Biochemist: The target is a CDI immunity protein domain-containing protein, possibly just one domain of it, and the binder is a 121-residue nanobody.

Target sequence: MTAQEMFESMGFKKDKFDYFGLDRFIYKKPIVYEEEYLYTFVVLFDKEQKITTVYHDEYSENYDLCYDEPPAVDMELLKAINQQCKELGWM

Starting nanobody: QWQLVESGGGLVQAGGSLRLSCTASGFTLSRLANGWYRQTAGNEREWVALITTAGLTYYADSVKGRFTISRDNAKNTVYLQMNSLKPEDTAVYYCTAGRQDGLSNEEKQYWGQGTPVTVSS

This is the structural model for those sequences.
């Protein structure tokens, strides 16, 4: 199973858009609670620096940033990240 | 209510250095990507530098090696150290807080009012 297939099975969508021409790509998933959009959960791969970052982005106008918690990585997401790092040759 | 306030702009001779500061109030700056954009009269804003929540930094090709973005989380402040300044760096510089991909035109990006920088030859 490819990393992209693993991410897509969890509701992420790959996006190769990078307006700065940087060597990065992301997987992103909208987060909805009780039918209300809150923010987008993002996993970013920086191929130049060989770093993976996880963050919340695209916050709803009604979402209070003062109460935002750091993003969490469960075991399913960790497996997908690990597979992506393998495919990139980082490990 | 949030606010971003830039300071440190001014007049400097070519080859000189200047340090811009941007302090946030009403939110924790490091929860968002922070960046610097610049704009000359009659032109669209140009991306200059980005620092992510994880501390990764990125630069426009025109400023690589000359400009450094950094953040002091205790002061809720992001900086732009500008070295080896050229007349082409003359612009109004804007601090931003927003998306990690650095998109400048999204309504979910917070902007300061700008601080002018003039580099004389």
């Amino acid at each position: 199973m490819t990393a992209q297939e693993m991410f897509e099975s969890m509701g992420f969508k790959k996006d190769k858009f990078d307006y700065f021409g940087l060597d990065r790509f992301i997987y992103k998933k909208p987060i909805v609670y009780e039918e209300e959009y809150l923010y987008t959960f993002v996993v970013l791969f920086d191929k130049e620096q060989k770093i993976t970052t996880v963050y919340h982005d695209e916050y709803s106008e009604n979402y209070d940033l003062c109460y935002d918690e750091p993003p969490a990585v469960d075991m399913e997401l960790l497996k997908a990240i690990n597979q992506q790092c393998k495919e990139l040759g980082w490990m | 209510q949030w606010q971003l306030v830039e300071s440190g702009g001014g007049l400097v001779q070519a080859g000189g250095s200047l340090r811009l500061s941007c302090t946030a109030s009403g939110f924790t700056l490091s929860r968002l990507a922070n960046g610097w954009y610049r704009q000359t009269a009659g032109n669209e804003r140009e991306w200059v530098a980005l620092i992510t929540t994880a501390g990764l930094t990125y630069y426009a090709d025109s400023v690589k090696g000359r400009f450094t973005i950094s953040r002091d989380n205790a002061k809720n402040t992001v900086y732009l150290q500008m070295n080896s300044l050229k007349p082409e760096d003359t612009a109004v510089y804007y601090c931003t807080a927003g998306r990690q991909d650095g998109l400048s035109n999204e309504e979910k990006q917070y902007w300061g009012q700008g601080t002018p920088v003039t580099v004389s030859s």

What does the site look like?

Structural biologist: Its strands carry target residues such as R24, T40, V42, D46, Y55 and D57. Loops add the aromatic F17, Y19, F20 and Y59 and the acidic E58 and D68, and a helix contributes L65. Numbering runs sequentially along each chain, without an antibody scheme. Every complex here is a computed model, and every binding outcome is a prediction drawn from those models.

Biochemist: The starting nanobody is our incumbent, the best design so far. Does the mutation L50N, in its CDR2, improve binding?

Structural biologist: No, predicted binding declines. A hydrophobic side chain becomes a polar amide, but neither design is placed reliably on the target, so contacts cannot say why.

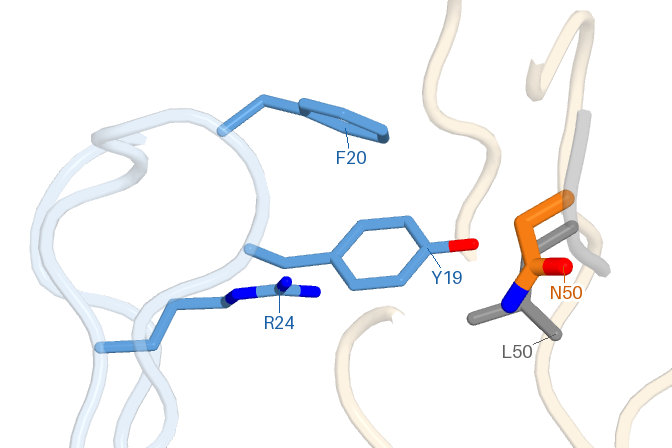
L50N, with the old side chain in gray, the new one in orange, and target Y19, F20 and R24 in blue. Dashes in these pictures mark polar contacts in a single prediction; some don't hold up in repeat predictions, and the text doesn't count them.

Biochemist: Is a candidate with G98A, Q100Y and D101R in CDR3 predicted to strengthen or weaken binding?

Structural biologist: To weaken it. The loop gains bulk and reverses a charge, yet its position stays uncertain, and no single mutation can be blamed.

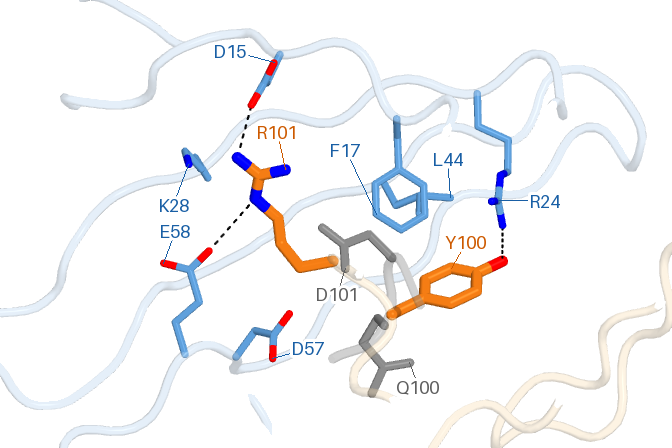
Q100Y and D101R with target F17, R24, K28, D57 and E58.

Biochemist: Imagine the incumbent with only L50K changed. How would its affinity compare?

Structural biologist: Predicted affinity is lower. Both polar replacements fare worse than leucine, which may reflect a hydrophobic preference here, though there is no trustworthy geometry to confirm it.

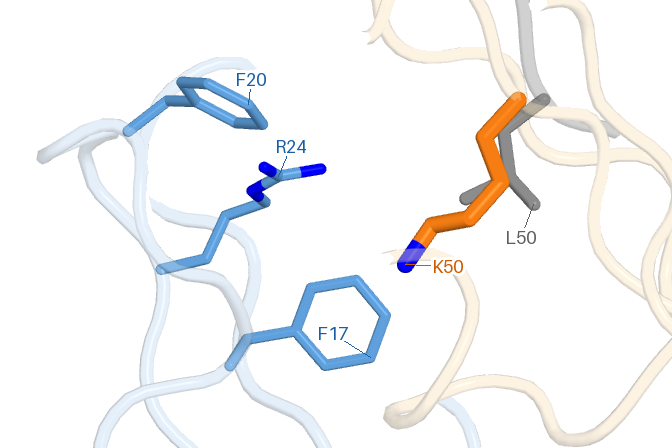
L50K with target F17, F20 and R24.

Biochemist: True or false: a candidate with Y110L, at the end of CDR3, binds about as well as the incumbent.

Structural biologist: True, as predicted. Exchanging the ring for leucine makes little difference and leaves the binding mode unresolved. The incumbent stays.

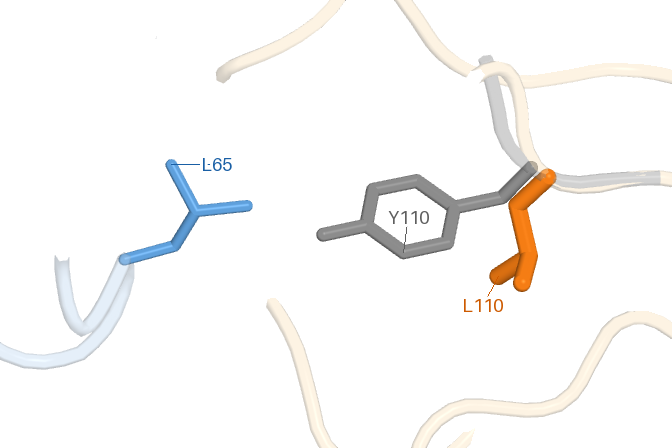
Y110L with target L65.

Biochemist: If G102R and K108L go into CDR3, is the complex more or less stable?

Structural biologist: Less stable, by prediction. A flexible glycine is lost and a positive charge shifts along the loop, but there are no dependable contacts to interpret.

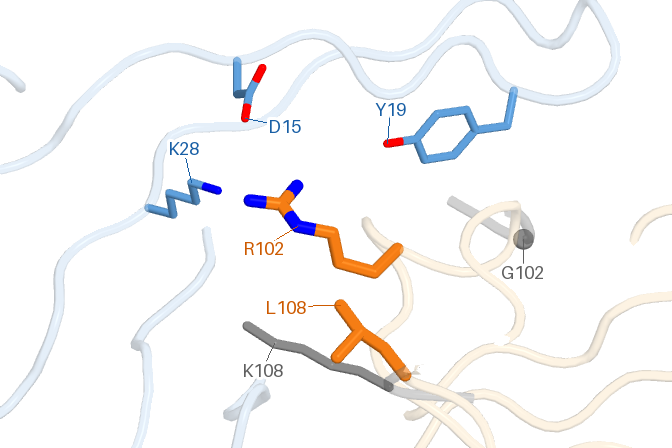
G102R and K108L with target D15, Y19 and K28, the old binder overlaid on the new pose.

Biochemist: What do R31A in CDR1, Y58V in CDR2 and K108G in CDR3 do to the interaction?

Structural biologist: They are predicted to loosen it. The binder sheds two positive charges and an aromatic ring without finding a clear orientation, so the cause remains open.

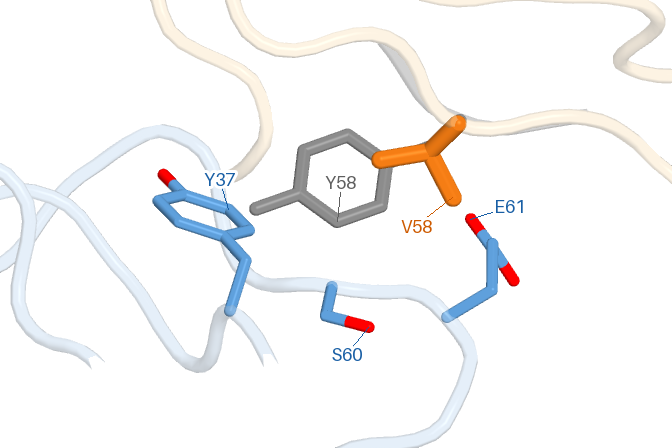
Y58V with target Y37, S60 and E61, the old binder overlaid on the new pose.

Biochemist: Does the CDR2 pair T57Q and Y58R improve on the incumbent?

Structural biologist: No, computed binding declines. The binder again loses Y58, this time to a flexible cation, but the accompanying mutation and uncertain placement prevent a firm explanation.

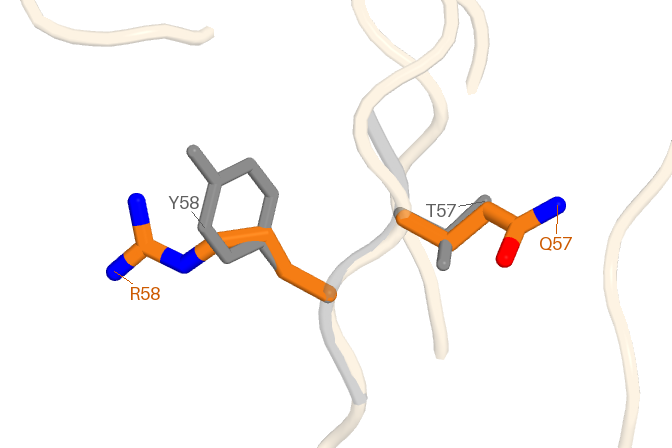
T57Q and Y58R, the old binder overlaid on the new pose, with no target residue near enough to draw.

Biochemist: Do F27I and R31K in CDR1, with R99Y in CDR3, strengthen or weaken binding?

Structural biologist: They are predicted to strengthen it, and this candidate becomes the incumbent. The binder now has a credible position. Its K31 forms a salt bridge with target D68 and rests against target Y59 and L65, while its Y99 lies against target D57 and E58. Binder I27 makes no consistent target contact.

Lysine plausibly suits the acidic loop, and tyrosine offers a broad face for packing. Charge alone seems an insufficient explanation, since both replace arginine. All three mutations carry forward, with their separate contributions unknown.

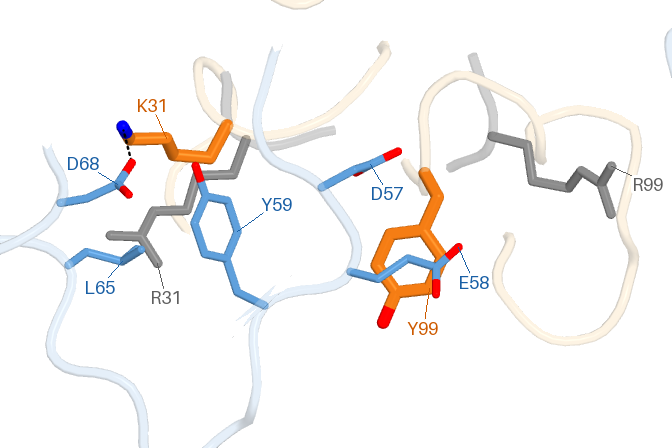
R31K and R99Y with target D57, E58, Y59, L65 and D68, the old binder overlaid on the new pose.

Biochemist: Suppose we add T53L in CDR2 and D101S in CDR3. How does affinity compare?

Structural biologist: It is predicted to be lower. In the incumbent, T53 only grazes target Y55, and D101 grazes target Y55 and D57. With both replaced, the binder loses its defined placement, which such faint contacts do not explain.

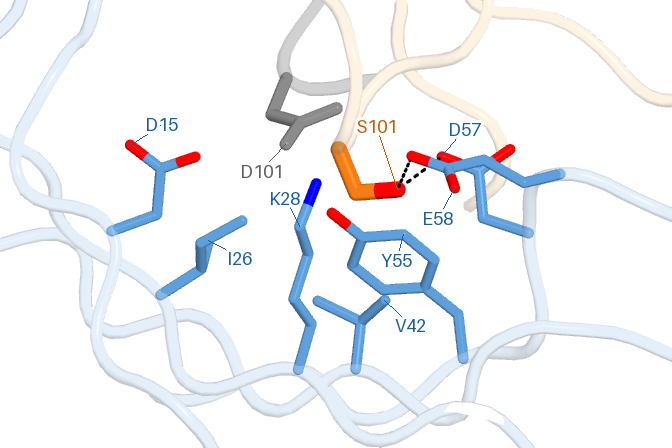
D101S with target K28, V42, Y55, D57 and E58.

Biochemist: True or false: D101M with S104I, both in CDR3, leaves binding about equal.

Structural biologist: False; modelled binding is worse. Binder D101 and S104 make only glancing contacts, the latter with target F17 and Y19. Hydrophobic replacements might seem suited to aromatic neighbours, yet this pair leaves no convincing arrangement on the target.

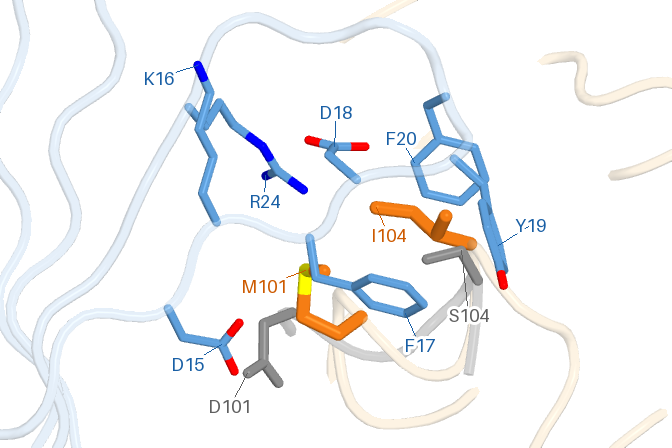
D101M and S104I with target F17, Y19, F20 and R24, the candidate overlaid on the earlier pose.

Biochemist: Would Y58A and S104K make the complex more or less stable?

Structural biologist: Less stable in the predictions. Binder Y58 sits against target L22, R24 and D46 and hydrogen-bonds to D46. Alanine has neither the ring nor the hydroxyl, and the candidate no longer docks reliably. Losing that anchor is a plausible cause, though S104K may contribute.

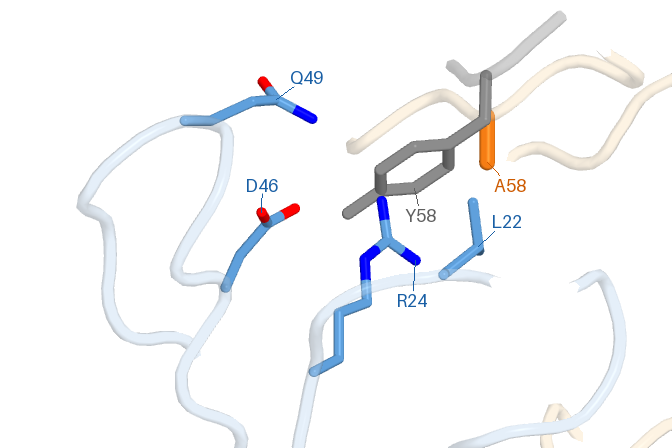
Y58A with target L22, R24, D46 and Q49.

Biochemist: Tell me what Y99R, D101N and E106S, all in CDR3, do to the interaction.

Structural biologist: They are expected to loosen it, and the binder's placement becomes uncertain. The incumbent's Y99 presses against target D57 and E58, whereas its D101 is only lightly engaged and its E106 just brushes target Y19. That makes losing the tyrosine a suspect, without isolating it.

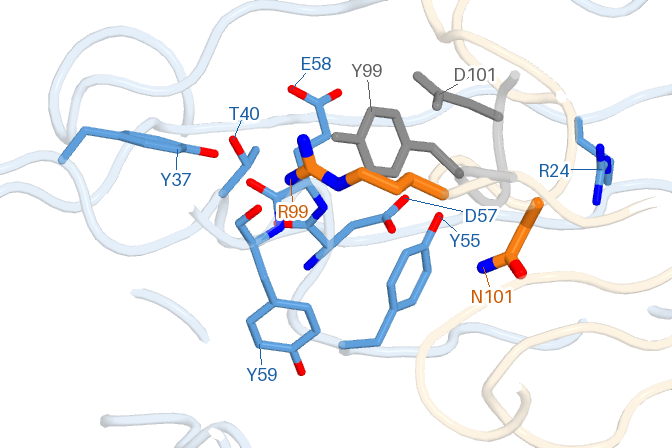
Y99R and D101N with target Y55, D57, E58 and Y59, the candidate overlaid on the earlier pose.

Biochemist: Does D101L alone improve binding over the incumbent?

Structural biologist: Yes, predicted binding improves, making this the new incumbent. Where aspartate skimmed target Y55 and D57, leucine nestles against target F17, T40, V42, D57 and E58, with a backbone hydrogen bond to D57. Binder L103 also gains packing against target Y19.

The likely benefit is filling a partly hydrophobic patch while removing a negative charge near two acids. Serine, asparagine and even hydrophobic methionine also remove that charge, yet their candidates lose. Either leucine's branched shape matters or their companion mutations mask a benefit.

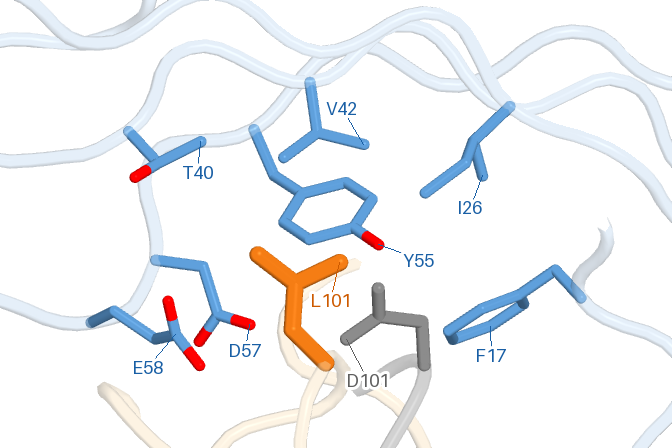
D101L with target F17, T40, V42, D57 and E58.

Biochemist: Are G102H and S104G, in the same loop, predicted to strengthen or weaken binding?

Structural biologist: To strengthen it greatly, and both join the incumbent. Binder G102 hardly reaches target E58, whereas histidine leans on it and makes a hydrogen bond. S104G gives up most of its contact with target Y19, but neighbouring binder L103 gains target F17. Glycine may let the loop settle more closely, although the pair does not reveal which mutation matters more.

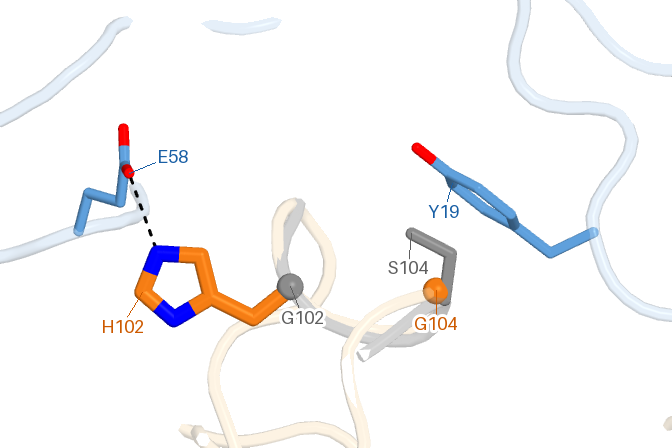
G102H and S104G with target Y19 and E58.

Biochemist: Picture this incumbent with K31R, Y99R and Q100E. Where does its affinity stand?

Structural biologist: Far lower, as computed. Binder position 31 loses its salt bridge to target D68. The incumbent's Y99 spans target D57, E58 and Y59 and hydrogen-bonds to the Y59 backbone; arginine keeps only the E58 contact. Packing also disappears between binder H102 and target E58, and between binder L103 and target F17.

There are gains, including a salt bridge from binder E100 to target R24 and contacts from binder E100 and L101 to target F17, but they apparently cannot offset those losses.

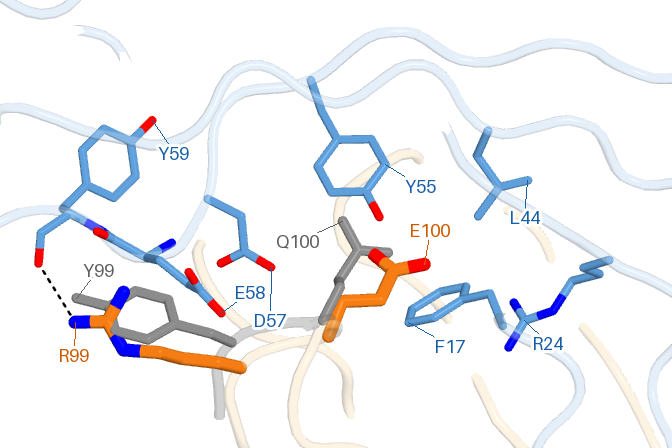
Y99R and Q100E with target F17, R24, Y55, D57, E58 and Y59.

Biochemist: True or false: a candidate with Y99R, Q100E and G104P roughly matches the incumbent.

Structural biologist: False; predicted binding is much worse. Binder E100 again pairs with target R24, and P104 meets target Y19 and F20. However, binder R99 lacks the hydrogen bond to the target Y59 backbone, and binder K31, Y37 and L103 lose their packing against target Y59, F20 and F17, respectively. The new contacts seem to come at the expense of the wider fit.

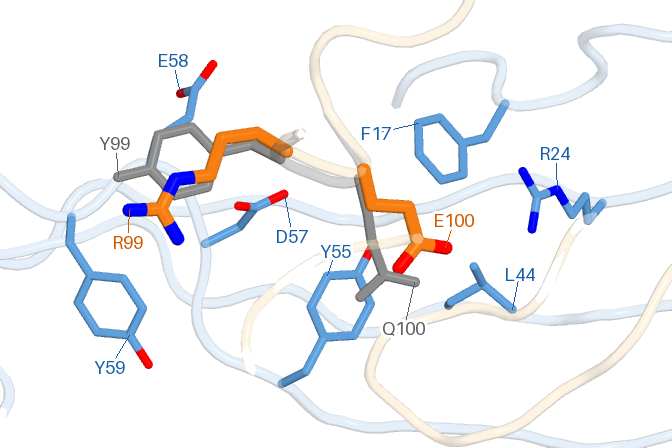
Q100E and Y99R with target F17, R24, Y55, D57 and Y59.

Biochemist: With L50I, Y99R and L103Y, is the complex more or less stable?

Structural biologist: Far less stable by prediction, with no reliable placement left. In the incumbent, L50 only brushes target L22 and R24, but L103 fits against target F17, Y19 and F20. A larger tyrosine could crowd that aromatic cluster, while Y99R removes the ring lying along target D57 to Y59. Every candidate restoring R99 loses, though always alongside other mutations.

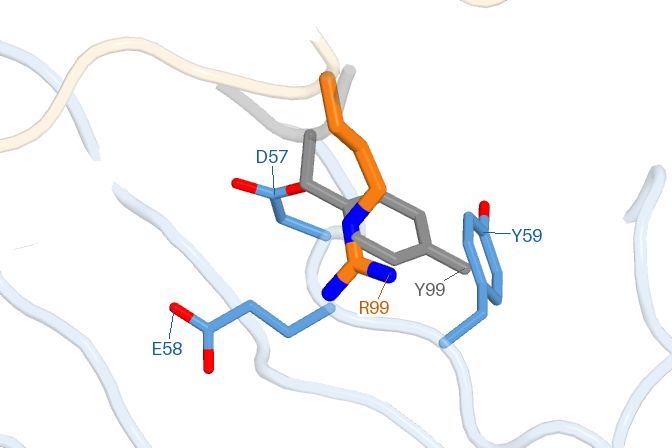
Y99R with target D57, E58 and Y59.

Biochemist: What does H102T alone do to the interaction?

Structural biologist: It loosens the modelled interaction. Threonine makes only marginal contact with target Y19 and E58, losing histidine's hydrogen bond and packing. Binder Y37, Y99 and L103 also lose packing against target F20, Y59 and F17, respectively, although binder L50 picks up target F20 and binder N105 picks up target Y19. This single mutation supports a role for histidine itself, perhaps because threonine is too short to engage target E58.

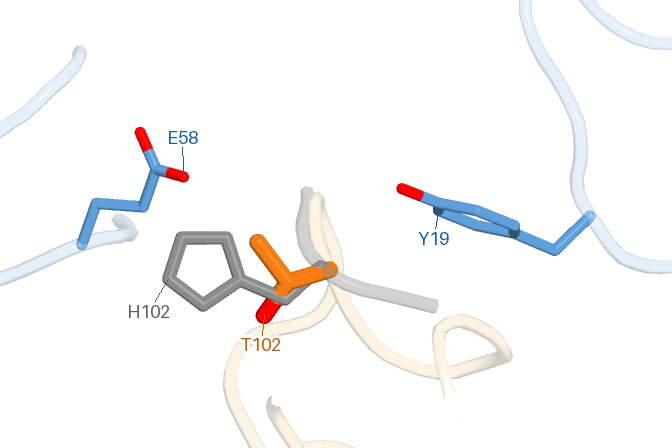
H102T with target Y19 and E58.

Biochemist: Do K31R, L101D and H102G improve binding relative to the incumbent?

Structural biologist: No, predicted binding falls sharply. Binder R31 keeps the salt bridge to target D68 but loses target Y59. Binder D101 pairs with target K28, yet gives up target T40 and V42 and sits close to target D57 and E58, where repulsion is likely. Glycine at binder position 102 loses the hydrogen bond to target E58. Binder Y99 and L103 also shed aromatic contacts, so the damage appears spread across the interface.

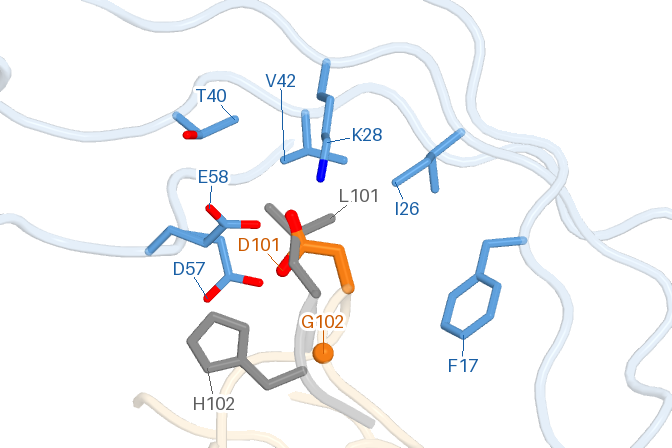
L101D and H102G with target K28, T40, V42, D57 and E58.

Biochemist: Which design comes out best overall?

Structural biologist: The one carrying F27I, R31K, R99Y, D101L, G102H and S104G. Its predicted binding is far better than the starting nanobody's, with moderate confidence in the modelled interface.

Final nanobody: QWQLVESGGGLVQAGGSLRLSCTASGITLSKLANGWYRQTAGNEREWVALITTAGLTYYADSVKGRFTISRDNAKNTVYLQMNSLKPEDTAVYYCTAGYQLHLGNEEKQYWGQGTPVTVSS

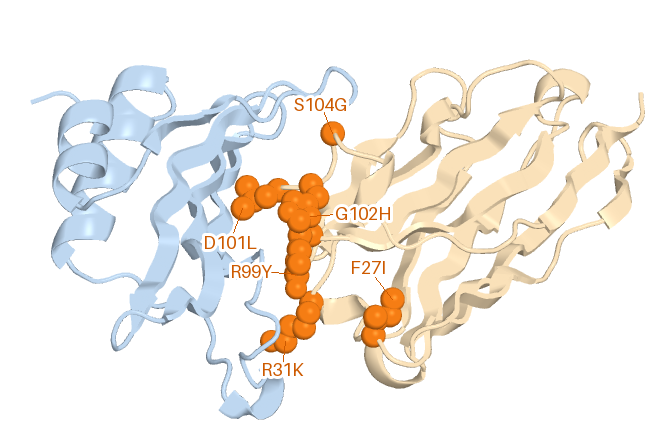
The whole final complex, with the target pale blue, the binder pale orange, and side chains that differ from the start as orange spheres.

Biochemist: So what does this target want from a binder?

Structural biologist: The predictions favor a CDR3 that grips target D57 to Y59 through packing and hydrogen bonds. That means tyrosine at binder position 99, backbone hydrogen bonds from 100 and 101 to target D57, leucine at 101 against target T40 and V42, and histidine at 102 reaching target E58. Single mutations support L101 and H102 most directly. Binder L103 covers the target's aromatic loop, possibly helped by glycine at 104.

Around that core, the favored design pairs binder K31 with target D68 and binder Y58 with target D46. Its framework Y37 and W47 meet target F20, and its A54 and L56 meet target T53 and I51, respectively.

The predictions disfavor asparagine or lysine at binder position 50, aspartate at 101 and threonine at 102. With less certainty, because the mutations come in groups, they also argue against arginine at 99 and against replacing binder Y58 or L103. An extra salt bridge appears to be a poor trade when it costs the surrounding packing.